Side-chain replacements in a minibinder against an MmcQ/YjbR family protein

The starting design is a helical minibinder of 92 residues that lays its second and third helices against an MmcQ/YjbR family DNA-binding protein from Enterobacterales. All structures and outcomes here are computed, and none is confirmed by experiment.

Target sequence: MDGKTLQAHAKRVALEMPFTEHCWPFGPEYDVFKVGGKIFMLMATVRGRLHVSLKSDPETSLLNQQIYRGVEPGYHLNKKHWISVYGTDDVTVTDLITDSWNLVVDKLPNKDQKRIRPT

Starting design: MLKEYVEELKELLAYYIKRMYKAFFKDEEKYHNFAMVVNVIKKVLKDVEKGKVENIKESLEDLKDLKEDFNVKFPDKLEEVMKVVYKLVKEQ

Here is the predicted structure of the unmutated complex.
């Protein structure tokens, strides 16, 4: 999947994640998705290329860029910790979004993690 | 004192608009990042006019995100001015 299908799927997955806020702090052309007040997903269009940008740890980021042709270093983001997805299968997109959400939540204060992940 | 800091935000807005247009043909990633700073400042200026205190507080956090996640370099003065604007609007 790529383009509008990718972004529609990504939006659906992100909004199903607990405590996700969809917002536009940087203008209407940048769809931002937050958990615990921190960005875990960004959707945008650059030069007609629709993409979803996600947080990833550096080792996983490099591996996914090698495995998936549609995964590149984060566009206008910290390229060490962010990837930009232009196209791949729906299961991979879902996994990458879930991983980004978990990475962000894992770095929140413990009080916020307990609120977001009731155990 | 609020009026003076609002004028300073307007000057910073003009500065980043110029940086945004300079980057347009030279560095597309910088163009987008300066455009994001511009949009945050514009939103704060509108929220000041409407007394939207909590929106200004959120914009301070968004500015931190630009610094941390987008590697946007901006002078400490922008954050300082925005913090003072938030405090003064909150005190109204």
């Amino acid at each position: 999947m790529d383009g509008k299908t990718l972004q529609a799927h990504a939006k659906r997955v992100a909004l199903e994640m607990p405590f996700t806020e969809h917002c536009w702090p940087f203008g209407p052309e940048y769809d931002v998705f937050k958990v615990g007040g921190k960005i875990f997903m960004l959707m945008a269009t650059v030069r007609g290329r629709l993409h979803v940008s996600l947080k990833s740890d550096p080792e996983t980021s490099l591996l996914n860029q090698q495995i998936y042709r549609g995964v590149e270093p984060g566009y206008h983001l910290n390229k060490k910790h962010w990837i930009s997805v232009y196209g791949t299968d729906d299961v991979t997109v879902t996994d990458l979004i879930t991983d980004s959400w978990n990475l962000v939540v894992d770095k929140l204060p413990n009080k916020d993690q307990k609120r977001i992940r009731p155990t | 004192m609020l009026k003076e800091y609002v004028e300073e935000l307007k000057e910073l807005l003009a500065y980043y608009i110029k940086r945004m247009y300079k980057a347009f043909f030279k560095d597309e990633e910088k163009y987008h990042n300066f455009a994001m700073v511009v949009n945050v400042i514009k939103k704060v200026l509108k929220d000041v006019e409407k007394g939207k205190v909590e929106n200004i507080k959120e914009s301070l956090e968004d500015l931190k995100d630009l610094k941390e996640d987008f590697n946007v370099k901006f002078p400490d003065k922008l954050e300082e001015v925005m913090k003072v604007v938030y405090k003064l609007v909150k005190e109204q």

On binder helix 2, E28, E29, H32 and N33 meet the target loop carrying Y75 and H76, with salt bridges from the glutamates to target R47 and K79. Binder M36, V40, L66 and F70 gather around target F26, while acidic residues on helix 3 pair with target K34 and K38. Each round modifies the incumbent, meaning the best design so far.

In round 1, the prediction for E28I+V40I+D62Y is, in short, far worse. Binder I28 gives up the salt bridge to target R47 and the hydrogen bond to target Y75. Binder Y62 hydrogen-bonds to target K34 but cannot offset its charge, and binder I40 still rests on target F26. Lost charge pairing is the likely cost, and the starting design stays.

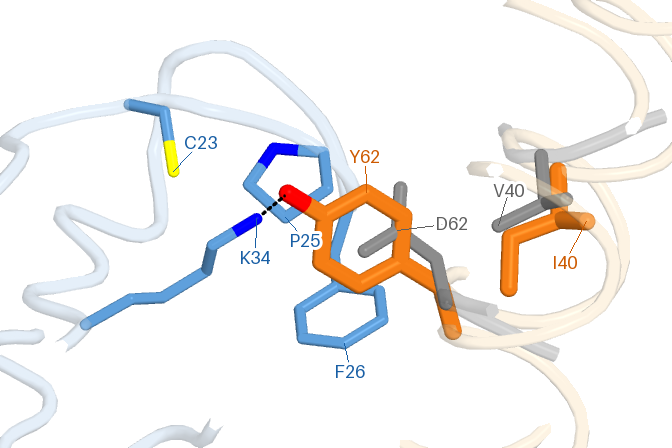
D62Y and V40I beside target P25, F26 and K34, with old side chains gray, new ones orange and target residues blue. Each close-up shows one of several predicted models, with close polar atoms joined by dashes; the discussion ignores those that don't recur across predictions.

In round 2, the A35L+V40L+F70I variant shows better predicted binding. Binder L35 reaches target E29 and Y30, where alanine made no stable contact, and binder L40 stays against target F26. Binder I70 only grazes target N78, giving up the phenylalanine's packing on target F26, L42, H76 and L77. Elsewhere, binder F24 and Y31 settle against target R47. The added packing may outweigh that loss, and all three replacements are carried forward.

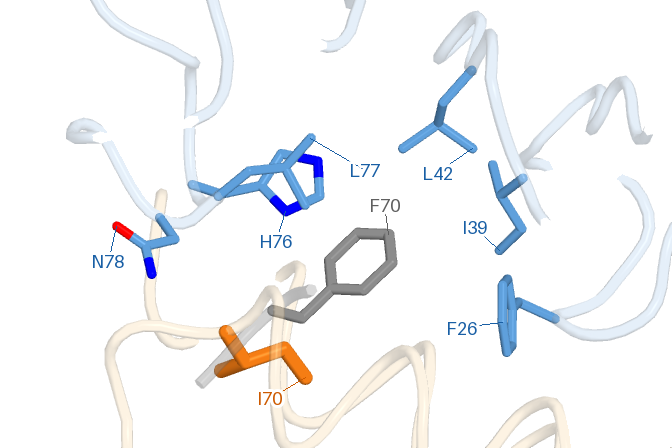
F70I among target F26, L42, H76, L77 and N78.

If the binder is given E29S+D62M+N71I in round 3, it is expected to bind far worse. The short binder S29 loses the salt bridge to target K79, and binder M62 exchanges the one to target K34 for nonpolar contact with target I39. Binder position 71 remains marginal. Extra packing appears to be a poor substitute for acids facing these lysines.

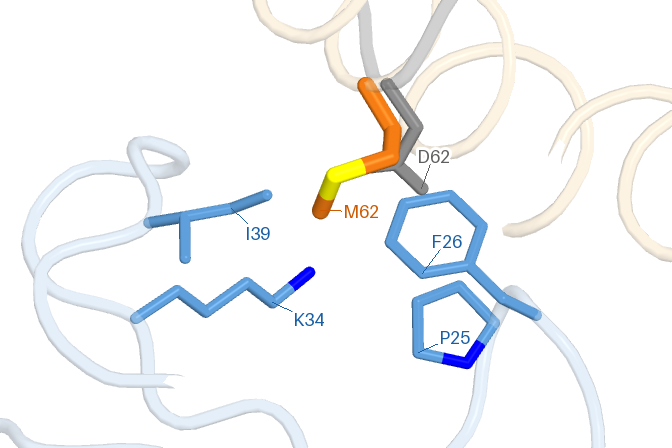
D62M beside target P25, F26, K34 and I39.

Computed for N33D+L66N+E68L in round 4: much weaker binding. Binder D33 still hydrogen-bonds to target H76 but loses the bond to its backbone, perhaps because aspartate lacks the amide donor. Binder N66 leaves target F26 for L77, and binder L68 loses a backbone hydrogen bond to target N78. The whole pose shifts, which makes the loss hard to assign.

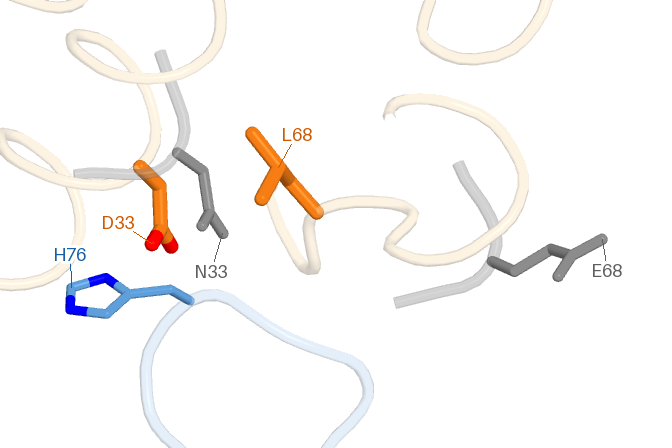
N33D and E68L with target H76.

With the incumbent as the baseline, Y31W+N33Q+D65Q raises predicted affinity in round 5. The larger ring of binder W31 covers target V46 as well as R47, and binder Q33 retains the bond to the target H76 backbone. Binder Q65 trades a salt bridge with target K38 for packing on target K38 and I39 and hydrogen bonds to the target backbone at G37 and I39. Broader packing and backbone recognition plausibly both help, and this variant becomes the incumbent.

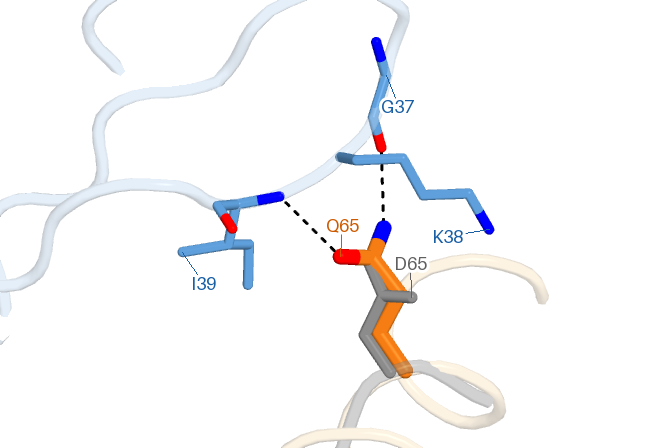
D65Q beside target G37, K38 and I39.

In round 6, the predicted effect of L40I+Q65V is, in a word, neutral. Binder I40 contacts target P25 as well as F26. Binder V65 lacks the glutamine's side-chain hydrogen bonds but lies against target F26, L77 and W82 and bonds backbone to backbone with target N78. Gains and losses seem to cancel, and the incumbent is kept.

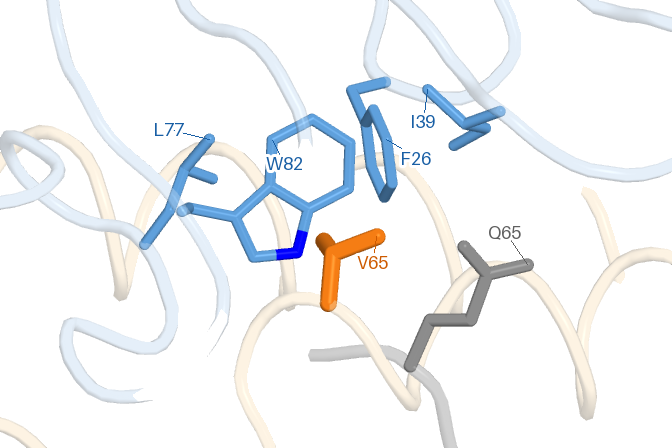
Q65V near target F26, I39, L77 and W82, with the old binder laid onto the new pose.

The Q65D+D69E+N71K variant of round 7 shows poorer predicted binding. Binder D65 recovers the salt bridge to target K38 at the expense of its bonds to the target backbone, and binder K71 lets go of target N78. The longer binder E69 gains a salt bridge to target K55 and a hydrogen bond to target H81, apparently too little to compensate.

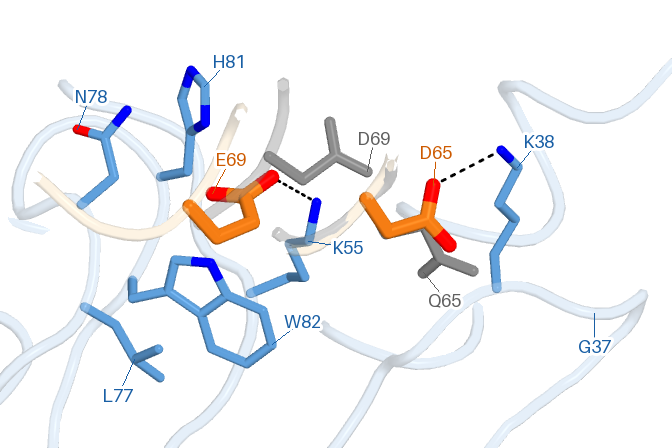
D69E and Q65D with target K38, K55, N78, H81 and W82.

Given I56V+V72L in round 8, the binder is expected to bind about as before. Neither position makes stable contact with the target before or after, and both remain aliphatic. That fits the unchanged outcome, and neither replacement is adopted.

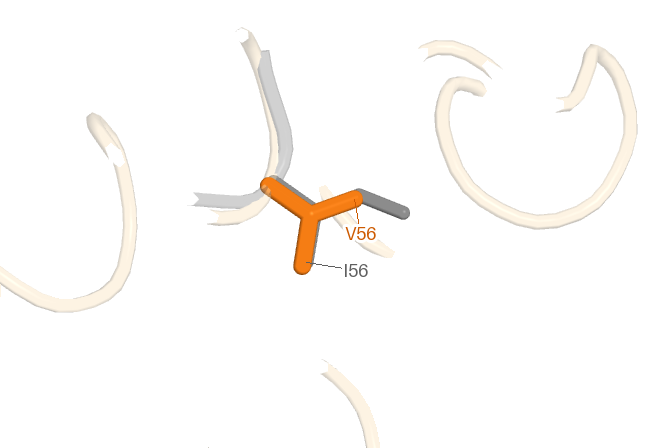
I56V, with no target residue close enough to be drawn.

For F24D+N39L, round 9 computes much weaker binding. Binder D24, on helix 1, loses contact with target R47 despite its complementary charge. Binder L39 lies on target F26 and Y30 but cannot reproduce the asparagine's hydrogen bonds to target E29 and the F26 backbone. This suggests value in the ring beside the arginine, the amide beside the loop, or both.

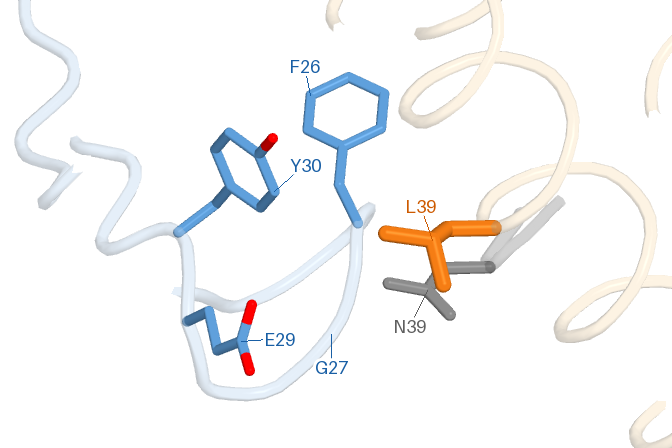
N39L beside target F26, G27, E29 and Y30.

Relative to the incumbent, K26R+F74N raises predicted affinity in round 10. Neither binder position, on helix 1 and in a loop respectively, has stable target contact in either form, so direct contacts do not explain the gain. Elsewhere, binder E61 forms a salt bridge with target K38 and binder L40 reaches target P25, hinting at an indirect adjustment. Both replacements are carried forward.

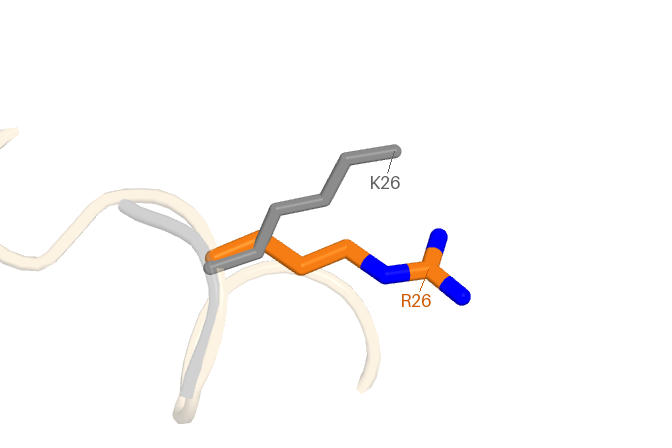
K26R, with no target residue near enough to appear.

In round 11, one word sums up the prediction for E29L+Q33N: worse. Binder L29 leans on target R47 and Y75 but forfeits the salt bridge to target K79 and the bond to the target H76 backbone. Binder N33 makes the same contacts as glutamine, so the missing glutamate is the likelier cause.

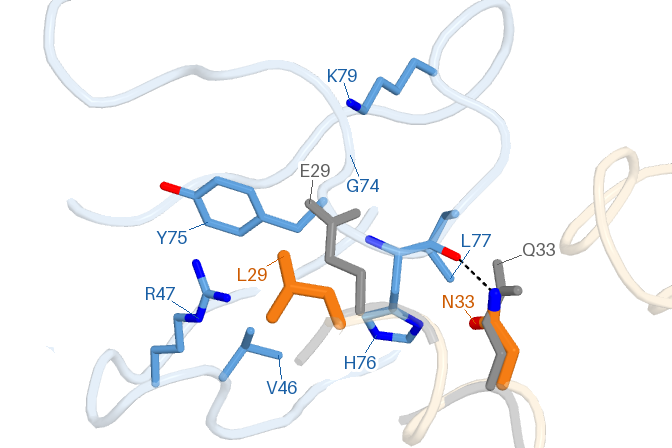
E29L and Q33N near target R47, Y75, H76 and K79.

In round 12, the E29M+W31G+H32W variant shows poorer modelled binding. Binder M29 gains nonpolar contacts but again leaves target K79 without its partner. Binder G31 has no side chain to cover target V46 and R47 and may also loosen the helix. Binder W32 loses the histidine's hydrogen bonds to target Y30. Any of these could contribute.

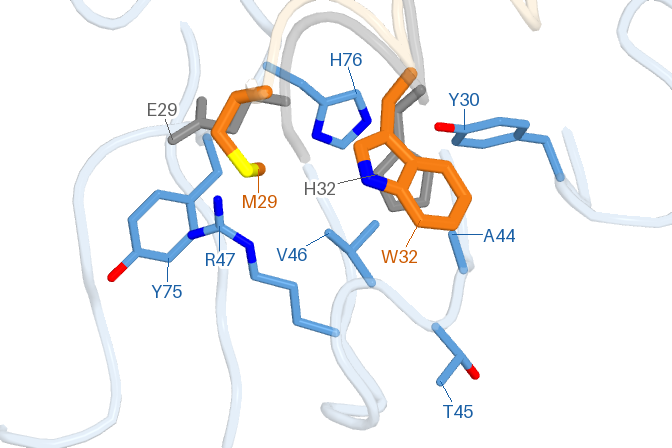
H32W and E29M among target Y30, V46, R47, Y75 and H76.

If the binder receives F24Y+D62N+Q65Y in round 13, it is predicted to bind worse. Binder Y24 preserves the contacts with target R47, which points toward helix 3 as the cause. There, binder N62 reduces the salt bridge with target K34 to a neutral hydrogen bond, while binder Y65 lies against target F26, I39 and W82 without bonding to the I39 backbone.

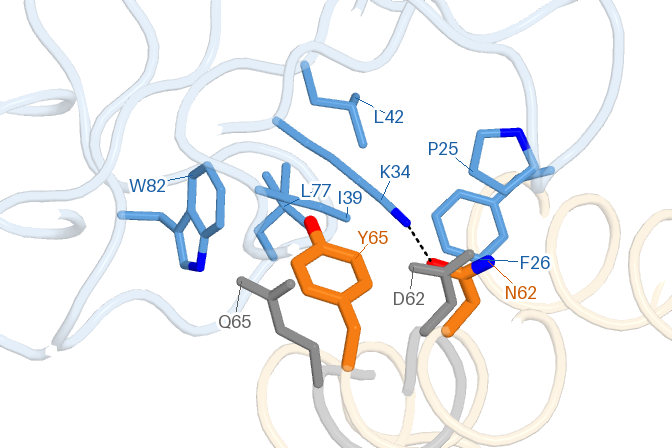
Q65Y and D62N with target P25, F26, K34, I39 and W82.

Computed for E28D+Q33Y+D62F in round 14: far weaker binding. Binder D28 keeps its charge yet loses target R47, G48 and Y75, suggesting that the glutamate's reach matters. The bulky binder Y33 disengages from target H76, and binder F62 packs more broadly but cannot form a salt bridge with target K34.

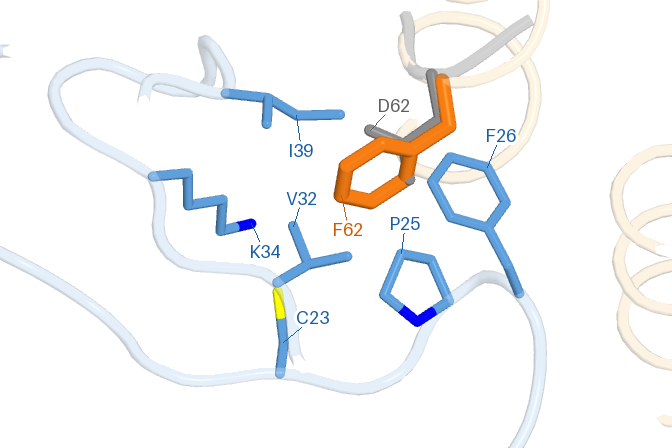
D62F against target P25, F26, K34 and I39.

Against the incumbent, F24A+L35M+E58L lowers predicted affinity in round 15. Binder A24 keeps its backbone bond to target R47 but loses the ring's packing, while binder M35 touches target E29 and Y30 as leucine did. Binder L58 removes a like-charge approach to target E21. Any relief from that seems outweighed, possibly by the missing ring.

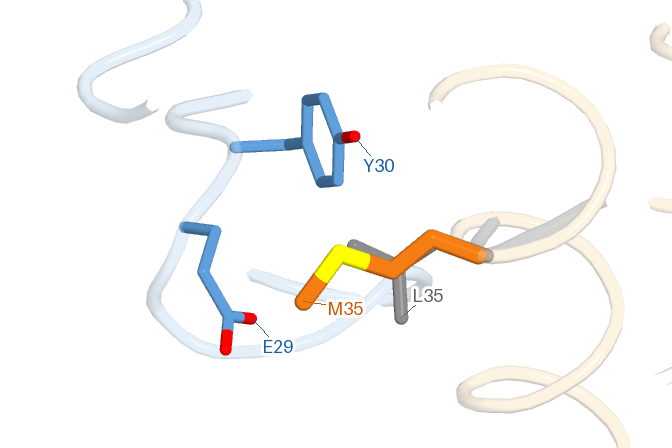
L35M beside target E29 and Y30.

In round 16, the prediction for E28M+N39D+L40A is, briefly, far worse. No reliable pose emerges, so the new contacts cannot be read. In the incumbent, these positions hold target R47, G48 and Y75 and the target loop around F26. Altering charge, hydrogen bonding and bulk together may undermine both anchors.

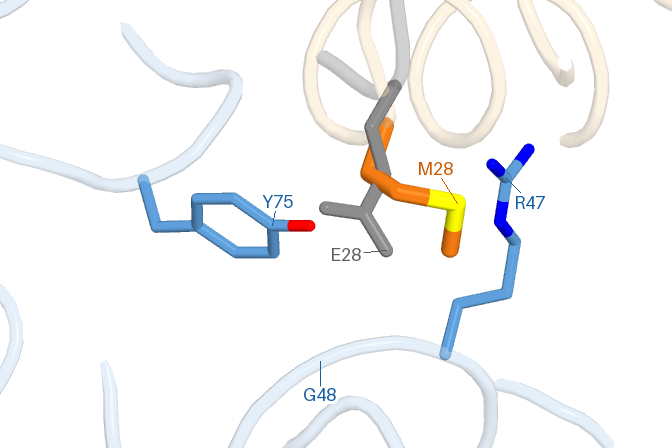
E28M near target R47, G48 and Y75, with the variant laid onto the earlier design's pose.

The F24K+W31Y+L40A variant of round 17 shows much poorer predicted binding. Binder K24 and Y31 both lose contact with target R47, and the lysine may be repelled by it. The small binder A40 still touches target F26 but no longer reaches P25. Thinner packing at both sites is a plausible explanation.

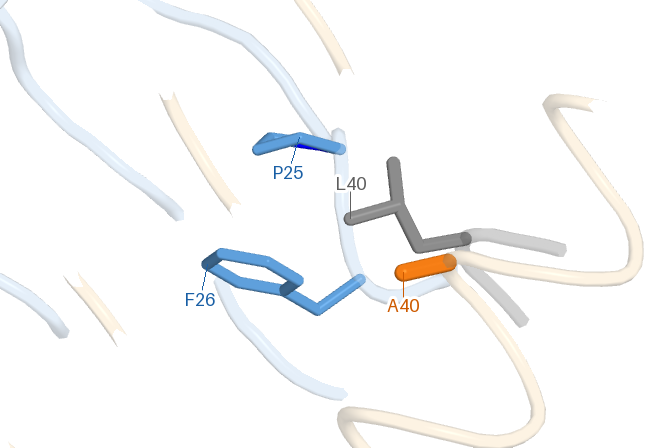
L40A beside target P25 and F26.

Given W31Y+Q65D+N71K in round 18, the binder is expected to bind far worse. Binder Y31 loses target V46 and R47, binder K71 loses target N78, and binder D65 makes only a salt bridge to target K38. As in round 7, that charge pair does not appear to repay the lost packing and backbone bonding.

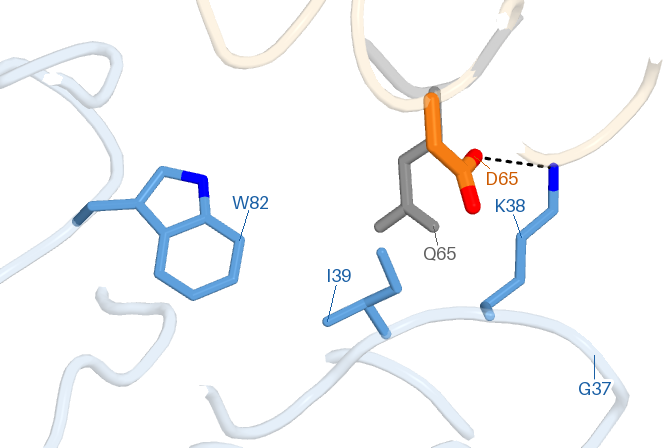
Q65D with target G37, K38, I39 and W82.

For L40Q+D69E, round 19 computes much weaker binding. Binder Q40 loses target P25 and places a polar amide against target F26. Binder E69 largely repeats the contacts that aspartate by now makes with target K55, N78 and W82, while neighboring I70 loses its hold on target N78 and W82. Either the added polarity or the longer acid could be responsible, and the incumbent stands.

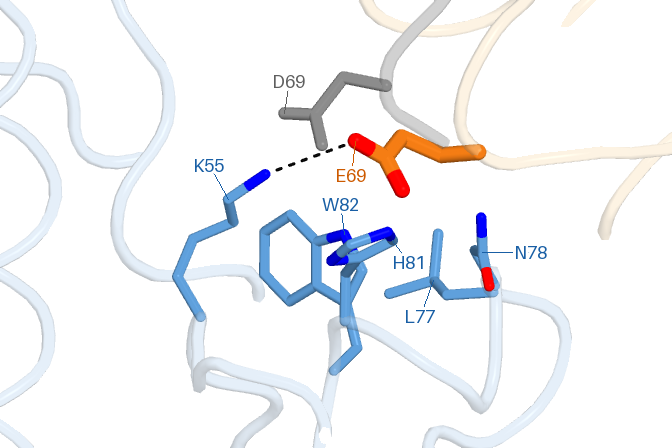
D69E near target K55, N78 and W82, with the old binder laid onto the new pose.

The best design overall is the incumbent from round 10, which carries K26R+Y31W+N33Q+A35L+V40L+D65Q+F70I+F74N. It is predicted to bind far better than the starting design, and its interface is modelled with confidence.

Final design: MLKEYVEELKELLAYYIKRMYKAFFRDEEKWHQFLMVVNLIKKVLKDVEKGKVENIKESLEDLKQLKEDINVKNPDKLEEVMKVVYKLVKEQ

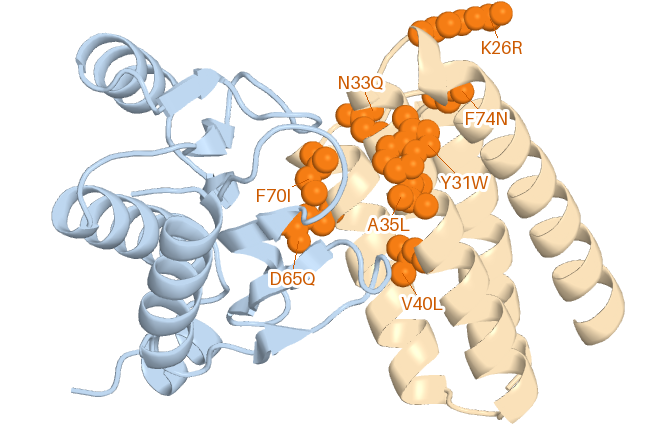
The whole final complex, with the target pale blue, the binder pale orange and side chains that differ from the start as orange spheres.

The predictions favor a binder that meets this target's basic residues with well-placed acids: binder E28 at target R47, binder E29 at target K79, binder D62 at target K34 and binder D69 at target K55. They also favor aromatic binder F24 and W31 against target R47, and nonpolar binder L35, M36, L40 and L66 around target P25, F26 and Y30. Neutral polar side chains supply hydrogen bonds, from binder H32 to target Y30 and from binder Q33, N39 and Q65 to the target backbone at H76, F26 and I39, respectively. Valine at binder position 65 is tolerated alongside isoleucine at 40.

Because the replacements come in groups, each positional preference remains an inference. On the binder, the predictions argue against removing the acids at 28, 29 and 62, shortening E28 or lengthening D69, losing the ring at 24, shrinking W31, replacing the amide at 39, returning position 65 to aspartate, and making position 40 small or polar.